# Reading a nanobody interface, swap by swap

The target is a bacterial peptidase S24/S26A/S26B/S26C domain-containing protein.

Target sequence: MLDSALYRGQHLFALRVQGNSMRGAGILDGDLAICTPRQYAQNGEIVVALIHGEEATVKRFFSHSDHVELRPENPDYAVMRYGFDEVLVQGRVVGIQRVMETG

Starting nanobody, numbered sequentially rather than by an antibody scheme: QVQLVESGGGVVQPGRSLRLSCAASGFTFLPFSIGWYRQAPGKQRELVASILLSIDLTNYADSVKGRFTISRDNSKNTMYLQMNSLKPEDTAVYYCATILIEEGQFRPYWGQGTQVTVSS

Predicted structure:
Amino acid sequence: MLDSALYRGQHLFALRVQGNSMRGAGILDGDLAICTPRQYAQNGEIVVALIHGEEATVKRFFSHSDHVELRPENPDYAVMRYGFDEVLVQGRVVGIQRVMETG
Amino acid sequence: QVQLVESGGGVVQPGRSLRLSCAASGFTFLPFSIGWYRQAPGKQRELVASILLSIDLTNYADSVKGRFTISRDNSKNTMYLQMNSLKPEDTAVYYCATILIEEGQFRPYWGQGTQVTVSS
Repeated sequence: MLDSALYRGQHLFALRVQGNSMRGAGILDGDLAICTPRQYAQNGEIVVALIHGEEATVKRFFSHSDHVELRPENPDYAVMRYGFDEVLVQGRVVGIQRVMETG
Repeated sequence: QVQLVESGGGVVQPGRSLRLSCAASGFTFLPFSIGWYRQAPGKQRELVASILLSIDLTNYADSVKGRFTISRDNSKNTMYLQMNSLKPEDTAVYYCATILIEEGQFRPYWGQGTQVTVSS
């Protein structure tokens, strides 16, 4: 088994999920989202995106001819629309880690 | 404490060049990314250029591709933005930024900003 220092192009990073916008995809508040770095996405992928250089969000990514949509998996949340230069994909979510309470 | 100091802004004519510098200090961890953002009056702050450091991946906004180049000198802990073929729409305050991951959260750090004005 090789760790990330030994294999090329496959680095992982983790971000703590805040909020419930991806509940329908099984991603819950407090989860650790395990991500692979990249700055592109295919439509429908769950990504970590940085908005205006400040706010990170986990959403499904959809690219259109003149804008990007970041879609939640929760009907209580609205689809977010941004210009291409307002959103920078930072990574793709490849897994989650969740601590289960024992008591 | 993280400190970022920009320099190199100014007033220039269309078609000319400027080089911005960002001196950085105070990191206790390797940043996730470094980059440049800009904000024109009445507009949202937008990406200009960034580097994801773990995989050395550079990204540019479509509006600056082919004209701007981000680079860095690790020995001086300094980042640069070379801006060629400047246009009036490049007029903005330019911010150098670094993003750290601390306790599972992106933590952005910003410089004070440097004004770039492109006008005849």

Every structure and binding outcome here is a prediction, with no experimental measurement behind it.

## CDR3 and the target's strands

Binder F106, in CDR3, rests against target F13, L15, V48, A56 and Q90, a mostly hydrophobic set of strand residues. What happens when F106W enlarges the ring?

Prediction: Computed binding goes down sharply, and the starting design remains the current lead. The variant cannot be placed on the target reliably, so its contacts are unknown. The indole may be too large for this site.

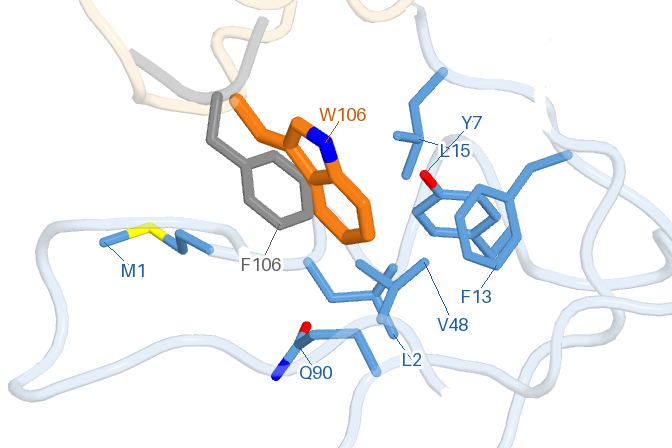
F106W with target M1, L2, Y7, F13, L15, V48 and Q90; close-ups show the old side chain in gray, the new one in orange and target residues in blue. Only one of the repeated predictions is pictured each time, with dashes for its possible hydrogen bonds; the text counts only contacts that most of the models share.

Binder G104 makes a backbone-to-backbone hydrogen bond with target R16. What does G104L do by adding a side chain?

Prediction: Predicted affinity rises, and G104L is carried forward. The backbone bond survives, and the leucine lies against target A14, L15, R16 and L32. It probably helps by covering nonpolar surface that glycine leaves open.

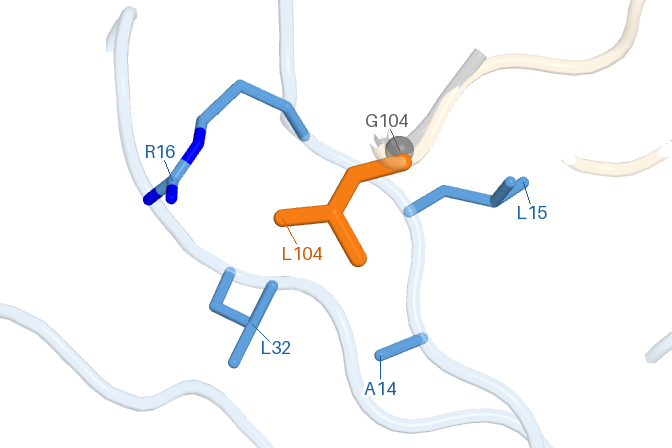
G104L with target A14, L15, R16 and L32.

Does binder F106 need its aromatic ring to sit among target F13, L15, V48, A56 and Q90? This trial makes F106L.

Prediction: Computed binding hardly moves, so F106 stays. Leucine keeps target L15, A56 and Q90 but loses F13 and V48, while binder L57 and N59 gain backbone hydrogen bonds to target Q39. A smaller hydrophobic group seems adequate, though the distant gains may offset a local loss.

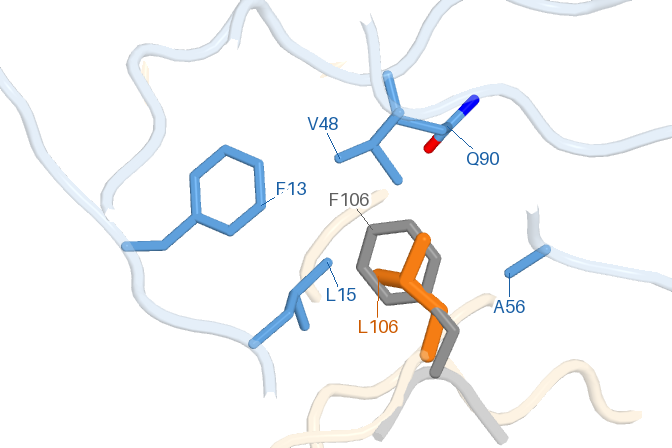
F106L with target F13, L15, V48, A56 and Q90.

## CDR2 at the target's loops, CDR3 beside target R16

In CDR2, binder L57 leans on Q39, a loop residue of the target. How does the small, polar replacement L57S fare?

Prediction: The swap is predicted to improve binding and joins the current lead. Position 57 now has a backbone hydrogen bond to target Q39, and binder L52 picks up target Q90. A shorter side chain may let CDR2 settle more comfortably against the polar glutamine.

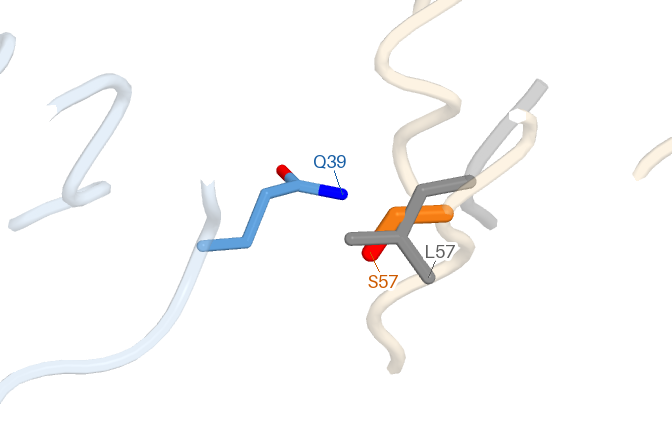
L57S beside target Q39.

Binder L104 covers target A14, L15, R16 and L32, with its backbone bonded to R16. What comes of making it longer and more flexible with L104M?

Prediction: The two are about level by the score, and leucine is retained. Methionine gives up target A14 but preserves the other contacts and the backbone bond. Either side chain apparently covers enough of this patch.

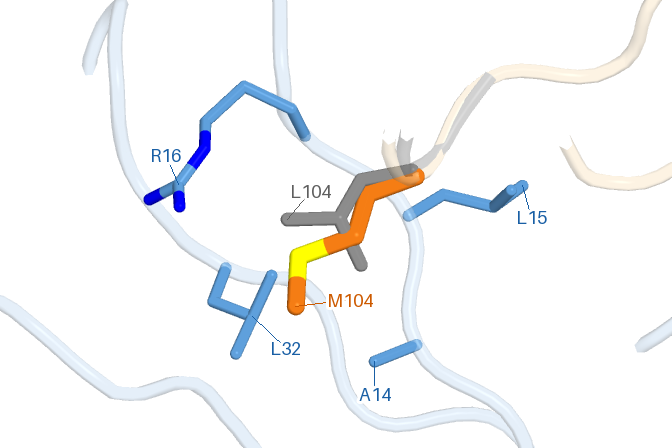
L104M with target A14, L15, R16 and L32.

Binder L52 touches target P37, R38 and Q39 in the loop and Q90 on a strand. What is the effect of a broader hydrophobic face, L52W?

Prediction: Predicted affinity falls steeply, and the swap is dropped. Tryptophan reaches the same target residues, but binder S33 loses its hydrogen bond to target Q90, binder S57 its backbone bond to target Q39, and binder F106 its contact with target L50. The bulk probably shifts the nanobody, with costs in every CDR.

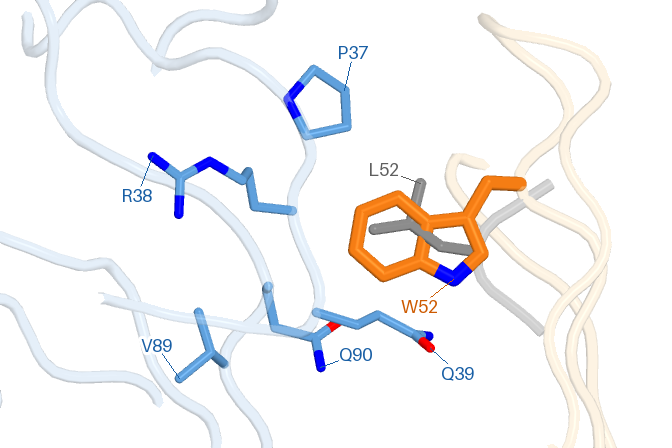
L52W with target P37, R38, Q39, V89 and Q90.

Binder I55 sits against target P37, while binder L104 spans target A14, L15, L32 and the positively charged R16. What follows from I55L + L104D, which pairs an isomer with a negative charge?

Prediction: The pair is inferior by the score, and neither swap is kept. Binder L55 still meets target P37. Binder D104 forms a salt bridge with target R16 and keeps the backbone bond, but loses A14. Elsewhere, binder I101 leaves target L15 and binder S57 adds a hydrogen bond to target Q39. The salt bridge may not repay the cost of putting a charge on nonpolar surface, although this trial cannot separate the swaps.

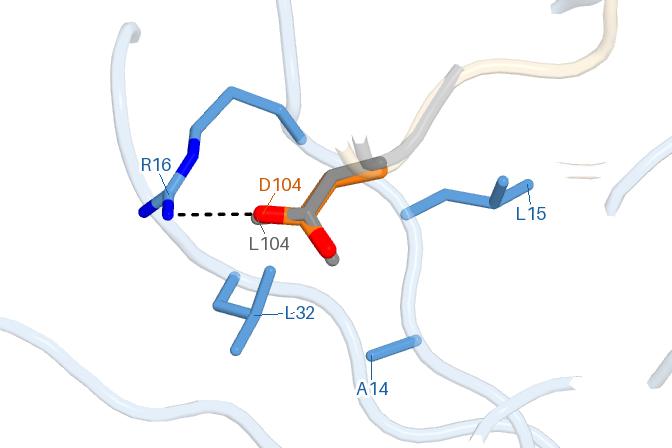
L104D with target A14, L15, R16 and L32.

Next door, binder Q105 hydrogen-bonds to the backbone of target R16. What if Q105G takes its side chain away?

Prediction: Computed binding goes down, so Q105 remains. Glycine only grazes target L15, and the hydrogen bond is gone. Since glycine also frees the backbone, a looser CDR3 could matter more than the missing bond.

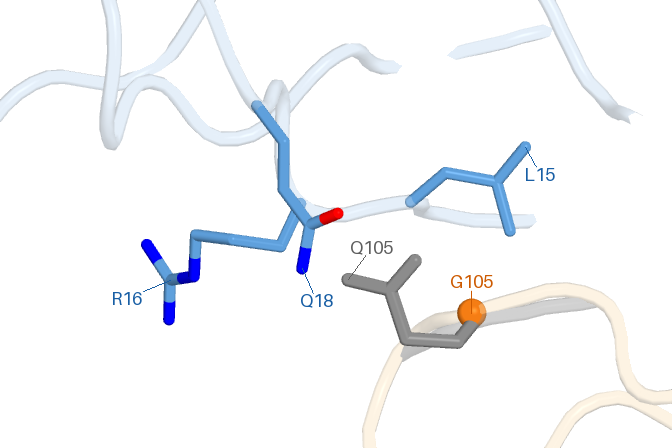
Q105G with target L15, R16 and Q18.

Binder S57 holds target Q39 through a backbone hydrogen bond. How does S57H, with its polar ring, compare?

Prediction: Histidine is predicted to impair binding and is set aside. It keeps the backbone bond and adds another hydrogen bond to target Q39, yet binder L52 parts from target Q90 and binder P108 from target E54. Making room for the ring seems to cost more than the added bond supplies.

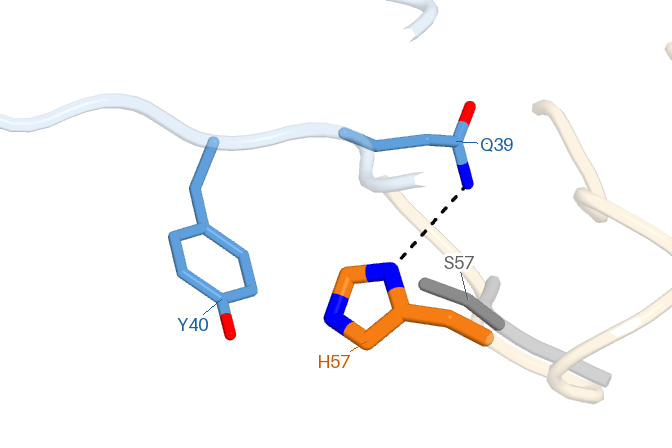
S57H with target Q39 and Y40.

## Around target F13, L50 and Q90

In the current lead, which carries L57S + G104L, binder F106 touches target L50 as well as F13, L15, V48, A56 and Q90. How does F106W behave in this setting?

Prediction: It is far inferior by the score, and phenylalanine stays. Tryptophan loses target F13 while keeping the other neighbors. Binder Q105 trades its bond to the target R16 backbone for one to Q18, and binder P108 loses target E54. These changes suggest that the larger ring displaces the surrounding loop.

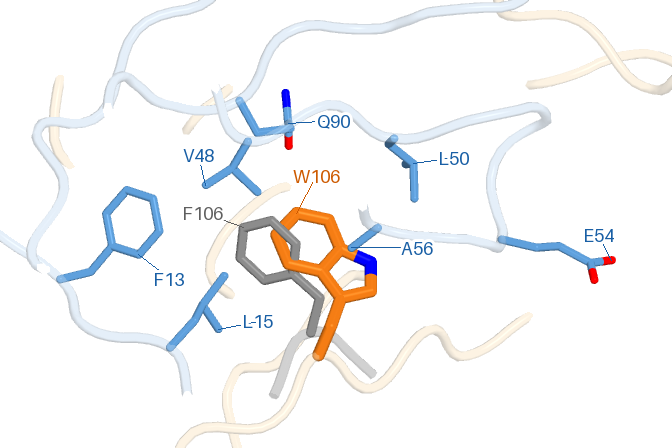
F106W with target F13, L15, V48, L50, E54, A56 and Q90.

Binder I99 contacts target L50, part of the same patch that binder F106 occupies. What does I99L + F106R do, rebranching one side chain and charging the other?

Prediction: Predicted affinity falls a long way, and the current lead is unchanged. No dependable bound arrangement emerges, so contacts cannot explain the result. Burying arginine among hydrophobic residues is a plausible cause, but its effect is not isolated.

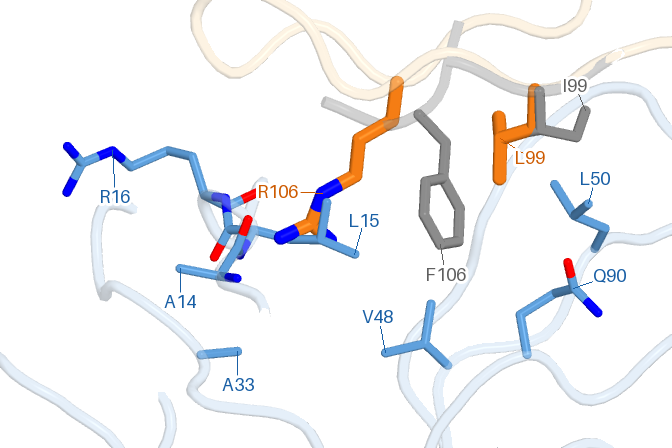
I99L + F106R laid onto the earlier design's pose, with target A14, L15, R16, A33, V48, L50 and Q90.

In CDR1, binder F32 meets target F13, P37 and Q90, while binder I99 still rests on target L50. What happens when both become leucine in F32L + I99L?

Prediction: Computed binding goes up, and both swaps enter the current lead. Binder L32 keeps only target F13, binder L99 reaches target Q90 as well as L50, and binder S54 gains target H11. The leucines may share this surface more comfortably, though neither can be credited alone. The result also points toward arginine as the trouble in the previous trial.

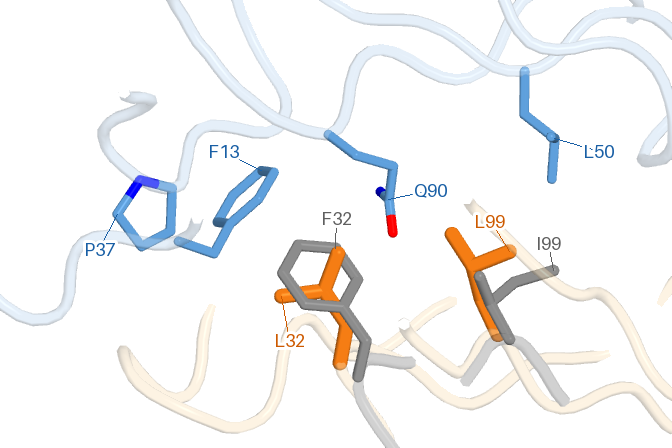
F32L + I99L with target F13, P37, L50 and Q90.

## Along CDR2 and across to the CDR3 tip

Binder S54 now lies against H11 in a target loop. What does an acidic side chain, S54D, do beside that histidine?

Prediction: Predicted affinity is essentially unchanged, and serine stays. Aspartate merely brushes target H11 and P37. The position probably contributes little with either residue.

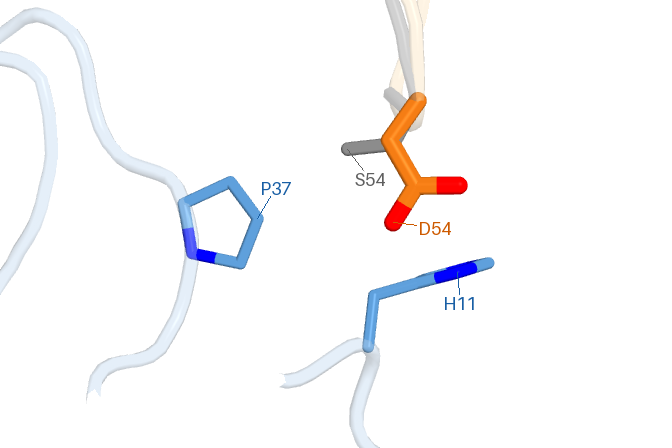
S54D with target H11 and P37.

Binder S50 hydrogen-bonds to target Q39 and touches L88; binder L104 lies along target A14, L15, R16 and L32. Where does S50L + L104I take the design?

Prediction: The pair is predicted to impair binding severely and is discarded. Its placement is too uncertain to read contacts from. Leucine at binder position 50 removes a hydroxyl and adds bulk, while isoleucine at 104 branches close to a hydrogen-bonded backbone. Either or both could be responsible.

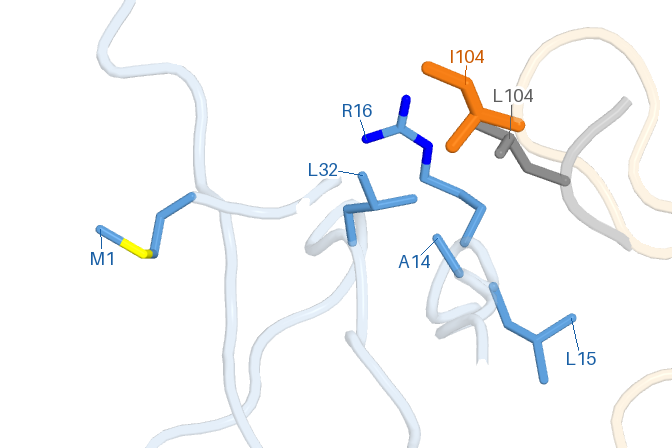
L104I with target M1, A14, L15, R16 and L32.

Binder I55 touches target P37, and binder F106 sits among target F13, L15, V48, L50, A56 and Q90. What if one shrinks as the other grows, in I55V + F106W?

Prediction: Computed binding goes down heavily, so neither swap is adopted. Valine scarcely reaches target P37, and tryptophan again loses target F13. Binder N59 gains target L88, and binder Q105 bonds to target Q18. F106W is the likelier cause, given its large cost alone in earlier backgrounds, while the share of I55V is unknown.

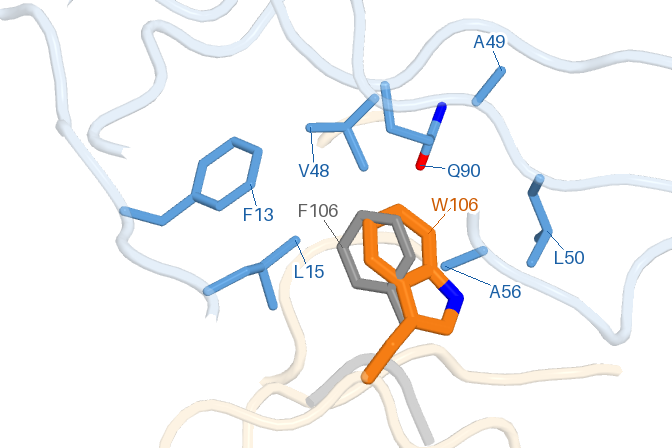
F106W with target F13, L15, V48, A49, L50, A56 and Q90.

Return to binder S57 and its backbone hydrogen bond with target Q39. How does a short, charged side chain fare in S57D?

Prediction: The score barely distinguishes them, and S57 is kept. Aspartate retains the backbone bond and, like histidine, adds a hydrogen bond to target Q39. Across leucine, serine, histidine and aspartate, compactness appears to matter more than extra hydrogen bonding.

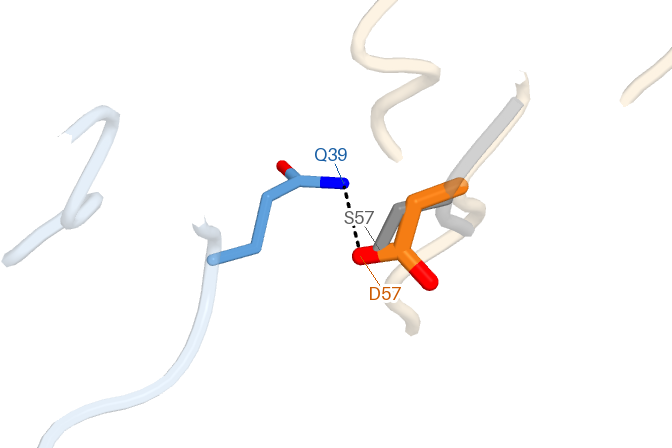
S57D beside target Q39.

Binder T58 makes only glancing contact with target Q39. Does the larger side chain of T58H change anything?

Prediction: Computed binding holds about steady, and threonine remains. Histidine is just as marginal a neighbor of target Q39, which suggests that this side chain lies mostly outside the interface.

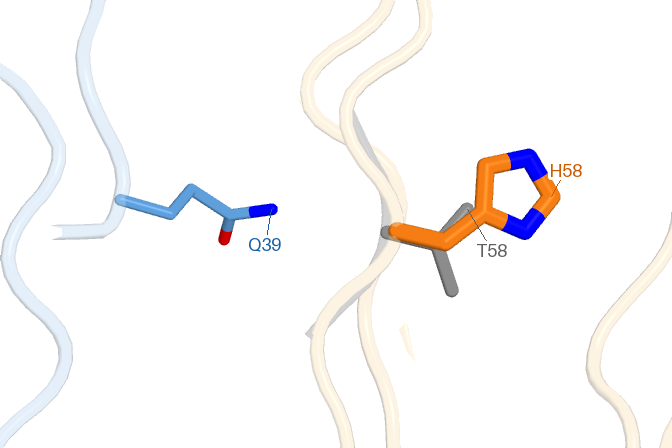
T58H beside target Q39.

Binder S50 bonds to target Q39 and touches L88, and binder I55 rests on target P37. What results from S50Y + I55R, two larger side chains able to form hydrogen bonds?

Prediction: Predicted affinity falls greatly, and the pair is left behind. Tyrosine contacts target Q39 and L88 and bonds to the V89 backbone; arginine bonds to target T36 and the P37 backbone. Meanwhile, target Q39 loses its backbone bond with binder S57 and its contact with binder N59. The added bulk may lever CDR2 out of position, though the blame cannot be divided between the swaps.

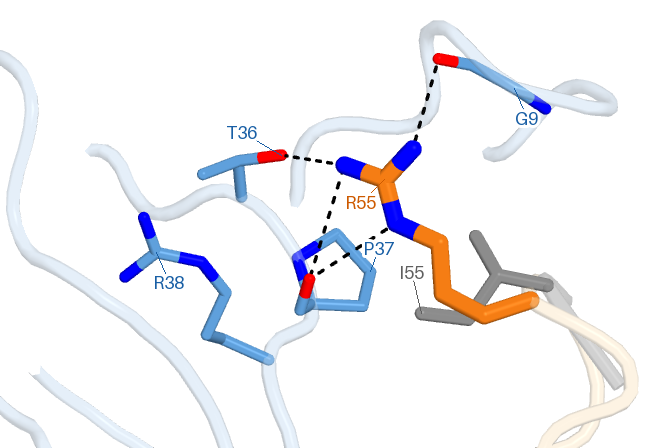
I55R with target G9, T36, P37 and R38.

In the current lead, binder Q105 only skims target L15, R16 and Q18. What happens when Q105L makes it nonpolar?

Prediction: There is no clear change in predicted affinity, so Q105 stays. Leucine settles against target Q18. Set beside the glycine result, this suggests that having a side chain here matters more than having an amide.

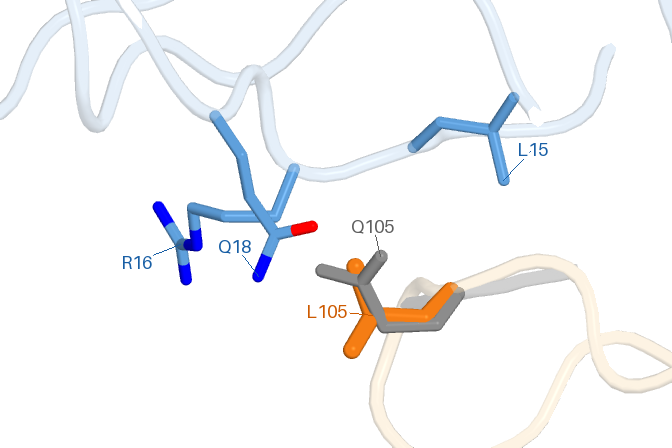
Q105L with target L15, R16 and Q18.

## The whole interface

The best design in the series carries F32L + L57S + I99L + G104L. It is far superior to the start by the score, and its interface is predicted with confidence.

Final sequence: QVQLVESGGGVVQPGRSLRLSCAASGFTFLPLSIGWYRQAPGKQRELVASILLSIDSTNYADSVKGRFTISRDNSKNTMYLQMNSLKPEDTAVYYCATLLIEELQFRPYWGQGTQVTVSS

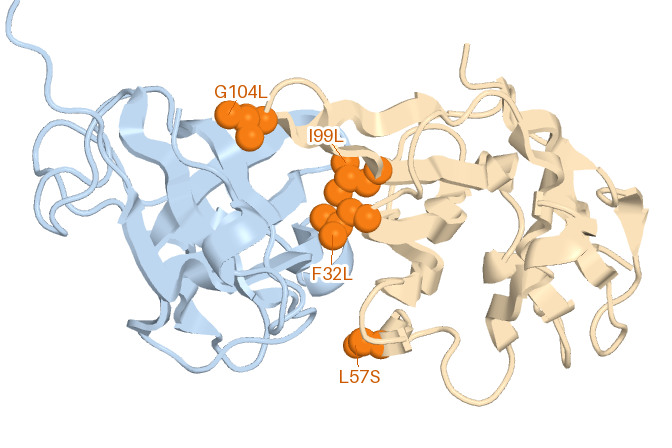
The whole final complex, with the target in pale blue, the binder in pale orange and the side chains that differ from the start as orange spheres.

What, then, does this target want from a binder? On its strands, the predictions favor hydrophobic side chains of moderate size. Binder F106 covers the patch around target F13, L15, V48, L50 and A56, and leucine does about as well. At binder 104, leucine or methionine covers target L15, R16 and L32 while the backbone pairs with R16. Binder I101 and the jointly favored L32 and L99 complete this surface, and binder 105 does better with glutamine than with glycine, with leucine matching glutamine.

Along the target's P37 to Q39 loop, the predictions favor a compact CDR2: serine or aspartate at 57, leucine at 52, and retention of S50 and I55, which were varied only in paired swaps. Binder 54 and 58 tolerate the replacements tried. The framework adds modelled contacts that no trial tests, including a salt bridge from binder R45 to target E54 and a backbone bond from binder L47 to target D85.

The predictions argue against tryptophan at binder 52 or 106, glycine at 105, and leucine or histidine at 57. Less certainly, because the evidence comes from paired swaps, they disfavor bulk at 50 and charge at 104 or 106. Overall, they favor covering the nonpolar strands and preserving the existing backbone bonds over adding polar contacts that disturb the fit elsewhere.